# Reading a binder's two helices against shikimate kinase

The target is shikimate kinase from a Planctomycetota bacterium, an enzyme of the pathway that makes aromatic amino acids. The surface covered here runs from a short strand (L159, R160, F161) through a loop (F162 to R166) into a helix (T168 to Q177). It mixes greasy side chains, such as F162, L165 and I173, with two opposite charges, E163 and R166.

The structures and binding effects below are all computed: plausible guesses from a predictive model, not laboratory measurements.

Target sequence: MPTLPLRRHIILMGLRASGKSTLGAETALLLGVPFVDLDDRTRAILGDPTVAKAFERVGEPGFRAAESTALAEALAQPPQVIALGGGTPTAPRAADALAAARRESRALLVFLDLPLELLAERLAAHQGDRPSLTGRGVVEEIEDVARMRRPLYAALAELRFFEPLRATALVSIITSQVGSDSSSTRG

The binder is a small protein that meets this surface with two helices. In the starting design, L21, I28 and L31 on helix 1 and F44, I47 and Y51 on helix 2 covered the greasy parts. D40 paired with the target's R166, and R46 with its E163.

Starting binder: MKKKKLTKEERKEIRELLAFLQEQMEQIDKLFQQTNDPEDKKEFKRIYKSYLKKYKKQAKMLQ

Predicted complex (target, then binder):
Amino acid sequence: MPTLPLRRHIILMGLRASGKSTLGAETALLLGVPFVDLDDRTRAILGDPTVAKAFERVGEPGFRAAESTALAEALAQPPQVIALGGGTPTAPRAADALAAARRESRALLVFLDLPLELLAERLAAHQGDRPSLTGRGVVEEIEDVARMRRPLYAALAELRFFEPLRATALVSIITSQVGSDSSSTRG
Amino acid sequence: MKKKKLTKEERKEIRELLAFLQEQMEQIDKLFQQTNDPEDKKEFKRIYKSYLKKYKKQAKMLQ
């Protein structure tokens, strides 16, 4: 594994079941840097055993406030891989922080923009024999969330993938993007 | 949804996505040519094809 110093945080965004955490953890391992799951950090800040319990106790505004704290803490560390929560870019403070980090070359924002049918298939497989109870199908249920959130992710993203990819491929792409522009220093 | 008439902003967003996809396809092609790992070559080819598919679909919307 190359020991090339990572100069930017690698931030993974996407809808639920896009594989942000798995790809993020594998990518972080290959890069030799820590991995942060932002939902886990937010939950830890709030002191709740699950994201659902945190939401129930403090509501969405309370969760988003803690999430902004978790994001700021993660961005203050040396470069690492950060998987956002699915709703992180919906909060203006978090969105502004992400945009600023991108603009200041402190983060590289990656949108895993997978087809809704694939996400629906993954969600169904995760639940085992739990059927859709709405009658609208899993694709239709996540379509509304995607309609609201995809434009937010797209506006932030510097890399965007429309099919799953392996961590080795992502590392190769990141290495070609992150390291090449900061070579000029006068000693 | 009828896509007969796009707003000026929607057309701008599509053109920006097309430019992004073209740039990404060029980068992926470079990586494809530079790697010797057969699994990475297969992966980069698949990524390239996904960008091309998206490019064609978006370019058609501007017609």

Each step below was compared with the reference, meaning the best design so far.

## Q to D at position 24, E to D at position 43

This pair is predicted to weaken binding by a large margin, so the reference stayed as it was. In the reference, Q24 on helix 1 only grazed the target's E158 and L159, while E43 on helix 2 lay against L165, R166 and A169 and hydrogen-bonded to the backbone of R166. With both swaps, the binder no longer had a trustworthy predicted placement. An acid at 24 would sit near the acidic E158, which may have hurt, but the two swaps can't be separated.

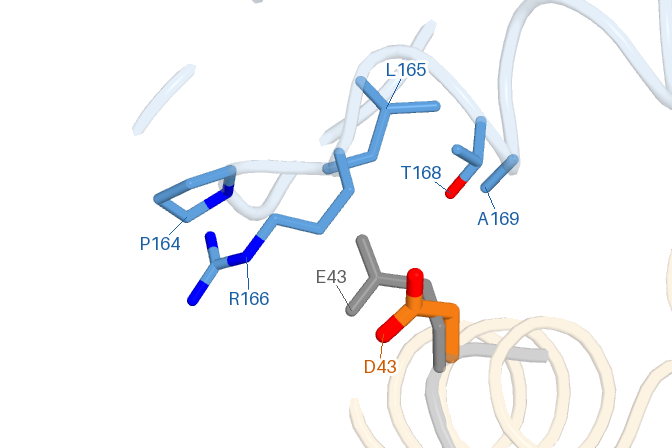
E to D at position 43, with the old side chain gray, the new one orange and the target's P164, L165, R166, T168 and A169 blue. The close-ups each come from a single predicted structure, whose polar contacts are dashed; the text follows the consensus of the predictions, so the two can differ.

## L to M at position 21, L to F at position 31, R to H at position 46

The triple was a far poorer predicted binder, and none of it was kept. L21 had covered the target's F162 and L31 its I173, both from helix 1. R46, on helix 2, had paired with E163 and hydrogen-bonded to the backbone of P164. The new placement was too uncertain to read contacts from, so the blame can't be assigned to any one swap.

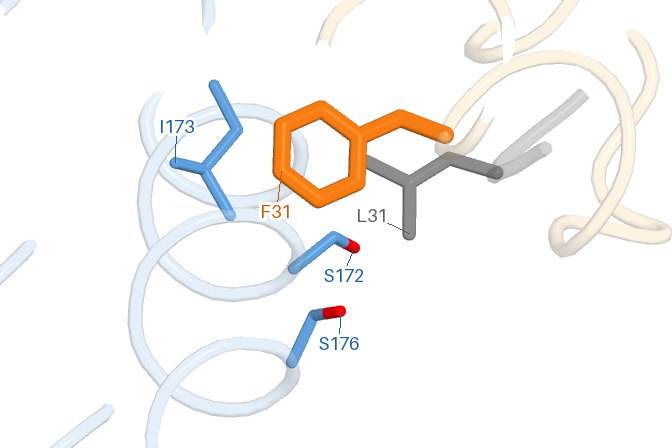
L to F at position 31, beside the target's S172, I173 and S176.

## R to Y at position 46

Alone, this swap came out behind in the prediction, and R46 stayed. Tyrosine still touched the target's E163 and hydrogen-bonded to it, but the salt bridge was gone, as was Y51's packing on F161. The likely reason is charge: tyrosine is polar but can't offer the positive charge that arginine brings to an acid.

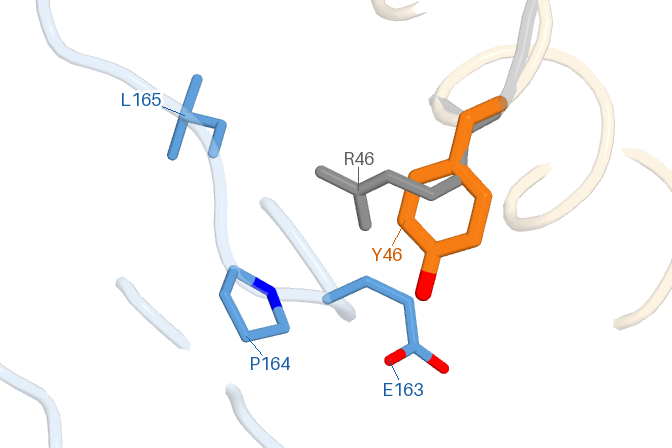
R to Y at position 46, beside the target's E163, P164 and L165.

## I to V at position 28

Predicted affinity hardly moved, and I28 was retained. This helix 1 residue had packed on the target's I173, and the shorter valine only brushed it. Valine is still greasy, which may be why the loss of contact cost so little.

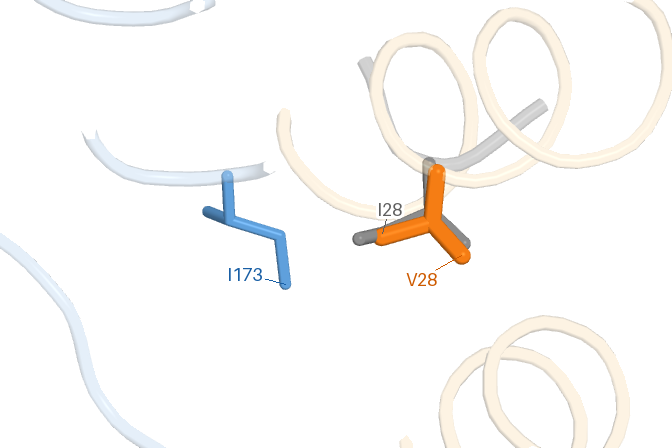
I to V at position 28, beside the target's I173.

## L to M at position 21, E to D at position 43

Together these are predicted to weaken binding, and the reference was unchanged. M21 still covered the target's F162. D43 kept its packing on R166 and A169 and formed a salt bridge with R166, but lost L165 and the hydrogen bond to R166's backbone. I47 also let go of F161. Aspartate's shorter side chain may explain the lost reach at 43, though methionine's share is unknown.

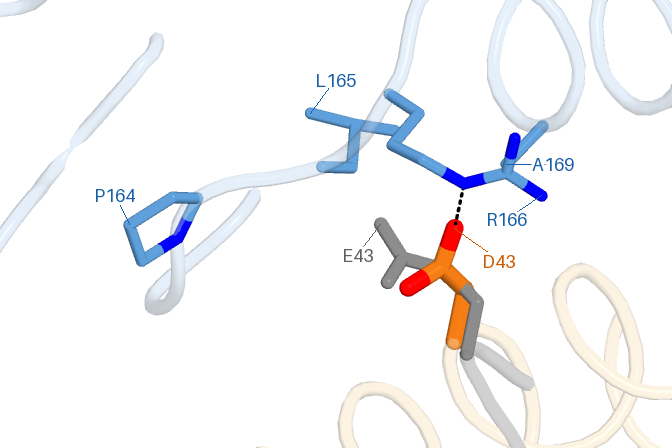
E to D at position 43, beside the target's P164, L165, R166 and A169.

## Q to I at position 27, K to R at position 30

The double swap is predicted to strengthen binding, so I27 and R30 joined the reference. Both positions are on helix 1, at the edge of the interface. Residue 27 grazed the target's S176 and Q177 before and after, while residue 30 went from no steady contact to a light touch on S176. Such small changes don't explain the gain.

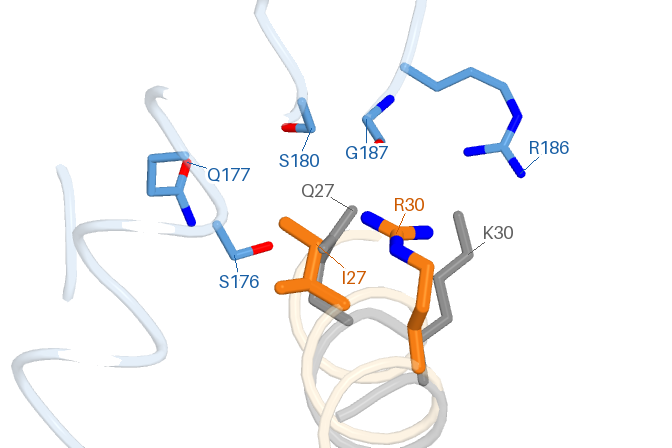
Q to I at position 27 and K to R at position 30, near the target's S176, Q177, S180, R186 and G187.

## L to I at position 17

This swap made a poorer predicted binder, and L17 stayed. Near the start of helix 1, leucine had grazed the target's R160; isoleucine had no steady contact. Elsewhere, F20 gained packing on E158, but D40 lost its hydrogen bond to T168 and F44 its packing on I173. Those losses fit the result, yet the contacts don't show why so mild a swap would cause them.

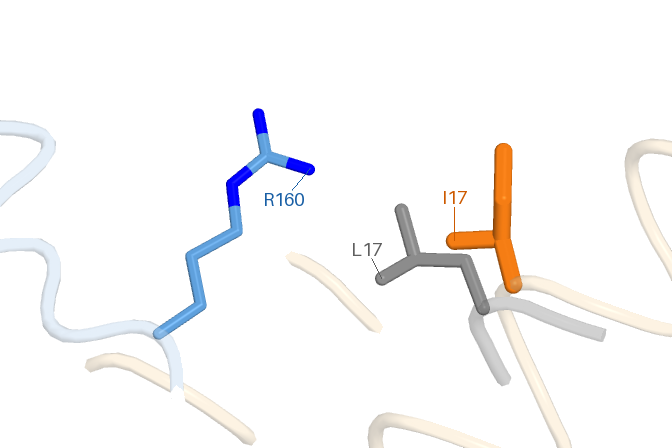
L to I at position 17, beside the target's R160.

## L to M at position 21, F to V at position 44

Predicted affinity decreased sharply, and both swaps were dropped. F44, on helix 2, had filled the space against the target's A169, S172 and I173, while L21 covered F162. No dependable placement remained. Valine is much smaller than phenylalanine and may leave that space underfilled, but methionine changed at the same time.

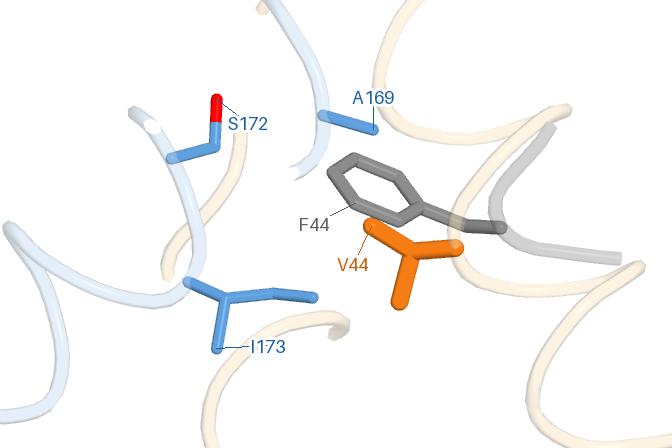
F to V at position 44, beside the target's A169, S172 and I173.

## F to K at position 20, E to L at position 39, R to I at position 46

The prediction put this triple level with the reference, which was not replaced. K20 gave up F20's packing on the target's L159 and R160 for a hydrogen bond to the backbone of A157. L39 now packed on R166 and I46 on E163, where the old residues had only grazed, while S50 lost its packing on E163. Gains and losses may have cancelled, and no single swap can be judged.

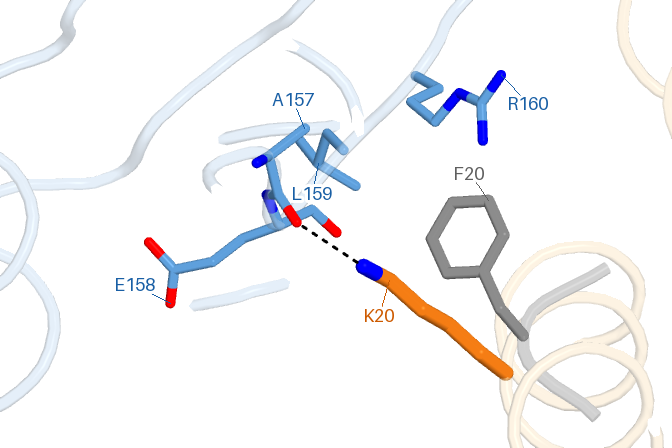
F to K at position 20, beside the target's A157, E158, L159 and R160.

## R to L at position 46

On its own, leucine here is predicted to weaken binding, so R46 was kept. Arginine had been grazing the target's E163, and leucine made no steady contact. D40's hydrogen bond to T168 and S50's packing on E163 also went, while F20 gained packing on E158. An uncharged, greasy side chain offers little to an acid, which probably counts against it.

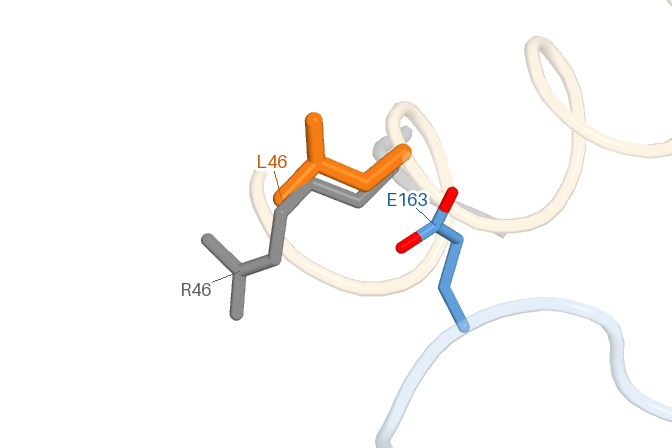
R to L at position 46, beside the target's E163.

## S to K at position 50

This one swap came out far behind in the prediction, and S50 remained. The small serine on helix 2 had packed on the target's E163. Lysine's charge is opposite to that of E163, yet no reliable placement survived. Its much greater size is a plausible culprit, though without a dependable structure that remains a guess.

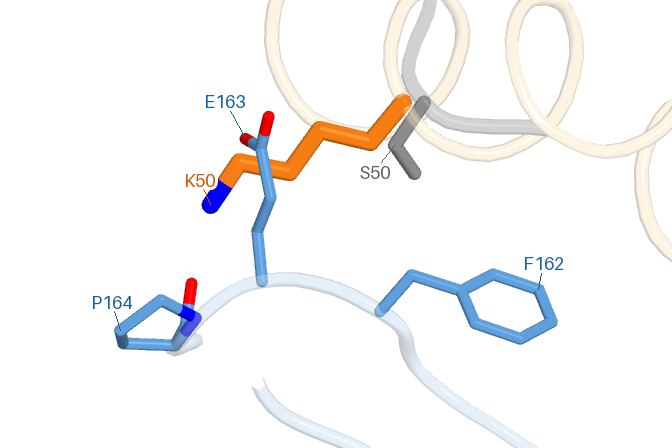
S to K at position 50, laid onto the earlier design's pose, beside the target's F162, E163 and P164.

## E to K at position 39

Lysine is a better predicted binder here, and K39 entered the reference. At this position on helix 2, both the old and the new side chain only grazed the target's R166. Since lysine and arginine carry the same charge, simple attraction can't account for the gain, and the contacts offer no other reason.

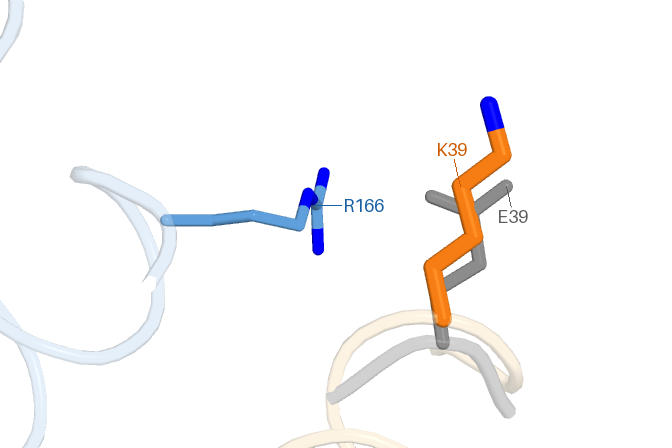
E to K at position 39, beside the target's R166.

## K to L at position 39, F to A at position 44

The pair is predicted to weaken binding, and K39 and F44 stayed. L39 grazed the target's R166 much as lysine had, but A44 lost all of F44's packing on A169, S172 and I173. D40's salt bridge with R166 and Y51's packing on F161 disappeared too, despite new contacts from F20, L21 and Q24. Alanine is probably too small for position 44, though the swap at 39 may have contributed.

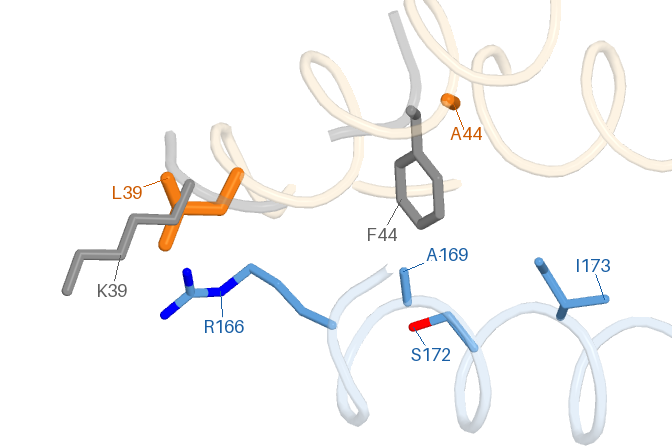
F to A at position 44 and K to L at position 39, beside the target's R166, A169, S172 and I173.

## A to V at position 19, K to E at position 42, K to E at position 54

This triple came out ahead in the prediction, so V19, E42 and E54 were carried forward. Residues 19 and 42 had no steady contact with the target before or after, and residue 54, late in helix 2, packed on F162 throughout. Around R166, K39 gained a hydrogen bond through its own backbone and E43 a salt bridge. D40 lost its hydrogen bond to T168, and R46 the one to P164's backbone. The new contacts with R166 may have helped, but the credit can't be divided.

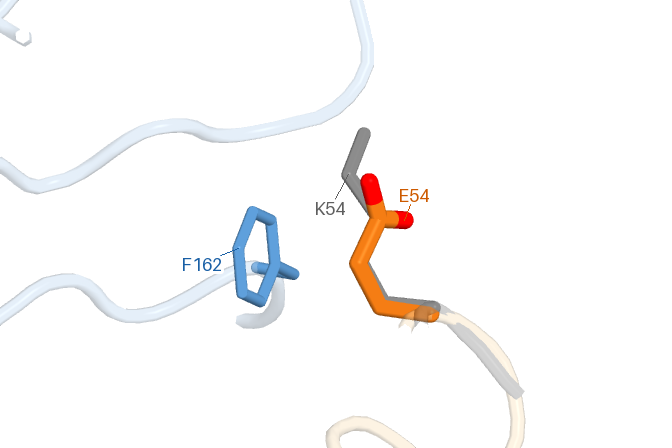
K to E at position 54, beside the target's F162.

## I to M at position 27, K to Y at position 39, E to D at position 54

The combination was a poorer predicted binder, and nothing was kept. M27 reached the target's L159 and I173, Y39 kept the backbone hydrogen bond to R166, and D54 still packed on F162. F20 and I47 gained packing, and only Q24's hydrogen bond to Q177 was lost. The contacts, mostly gains, don't explain the decline.

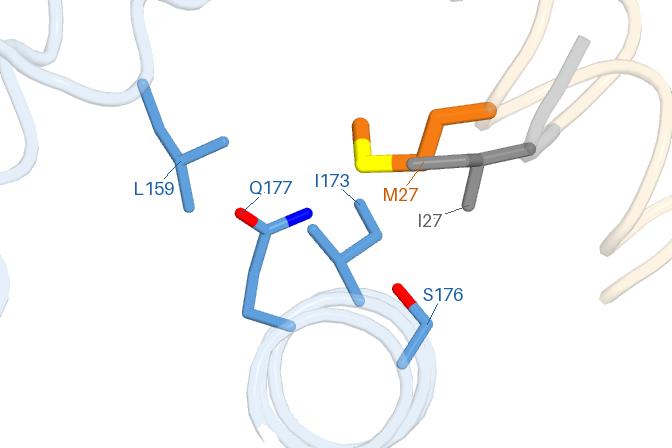
I to M at position 27, near the target's L159, I173, S176 and Q177.

## K to E at position 39

Returning this position to its original glutamate left predicted affinity about the same, so K39 stayed. The lysine's backbone hydrogen bond to the target's R166 gave way to a salt bridge from the glutamate. One contact with R166 replaced another, which may be why little changed.

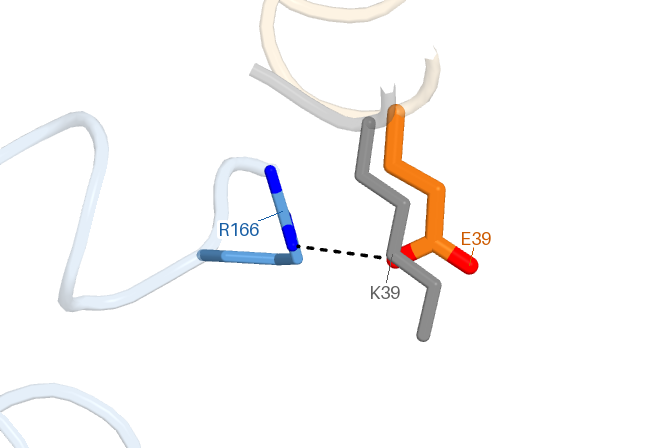
K to E at position 39, beside the target's R166.

## L to D at position 17, L to V at position 31, E to V at position 43

Predicted affinity increased with this triple, and all three swaps were adopted. D17 lost the light touch on the target's R160 and F162. V31 still packed on I173 but no longer on S172. V43 kept L165 and R166 while giving up A169, its salt bridge and its hydrogen bond. Q24 gained a hydrogen bond to E158's backbone and packing on L159. Valine's greasy side chain may suit L165, but the three effects can't be separated.

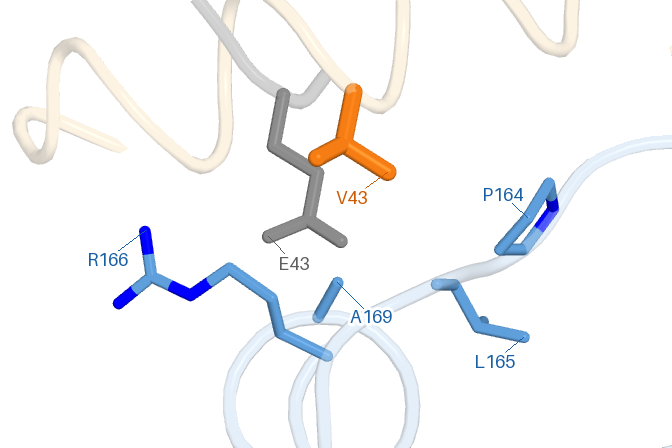
E to V at position 43, beside the target's P164, L165, R166 and A169.

## The final design

That last reference is the best design overall, and it is predicted to bind far more strongly than the start. It carries D17, V19, I27, R30, V31, K39, E42, V43 and E54.

Final binder: MKKKKLTKEERKEIREDLVFLQEQMEIIDRVFQQTNDPKDKEVFKRIYKSYLKEYKKQAKMLQ

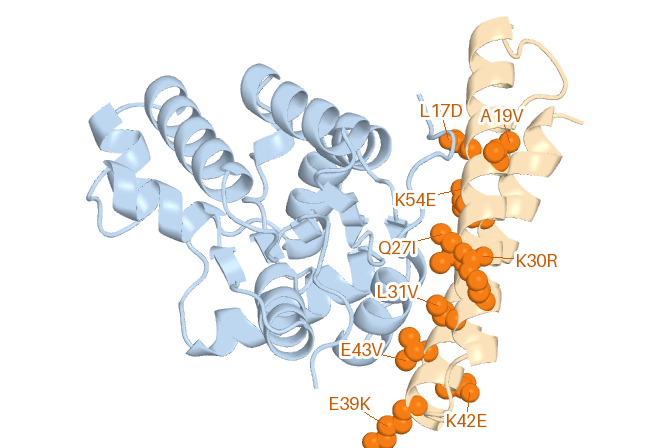
The whole final complex, with the target pale blue, the binder pale orange and the side chains that differ from the start shown as orange spheres.

## What this target wants from a binder

The predictions favor a greasy core on both helices. On helix 1, I28 and V31 cover the target's I173, and L21 covers F162. Valine did about as well as isoleucine at 28. Methionine at 21 appeared only in combinations that fell behind, so leucine is the safer choice, not a proven need. On helix 2, F44 packs on A169 and I173. Valine and alanine there both belonged to losing combinations, which favors a large aromatic side chain. I47 and Y51 cover F161, F162 and L165, but were never varied.

R166 calls for acidic partners: D40 and D37 both pair with it in the final model, though neither was tested by a swap. Position 39 is forgiving, with lysine and glutamate nearly level in the later comparison. At 43, valine was part of a winning set, while aspartate appeared only in losing ones.

Near E163, arginine at 46 is favored over tyrosine or leucine, each tested alone, though isoleucine held level in a mixed set. Position 50 should stay small: lysine there brought a large predicted loss by itself. Finally, several gains came with swaps that barely touch the target, so contacts alone are an incomplete guide.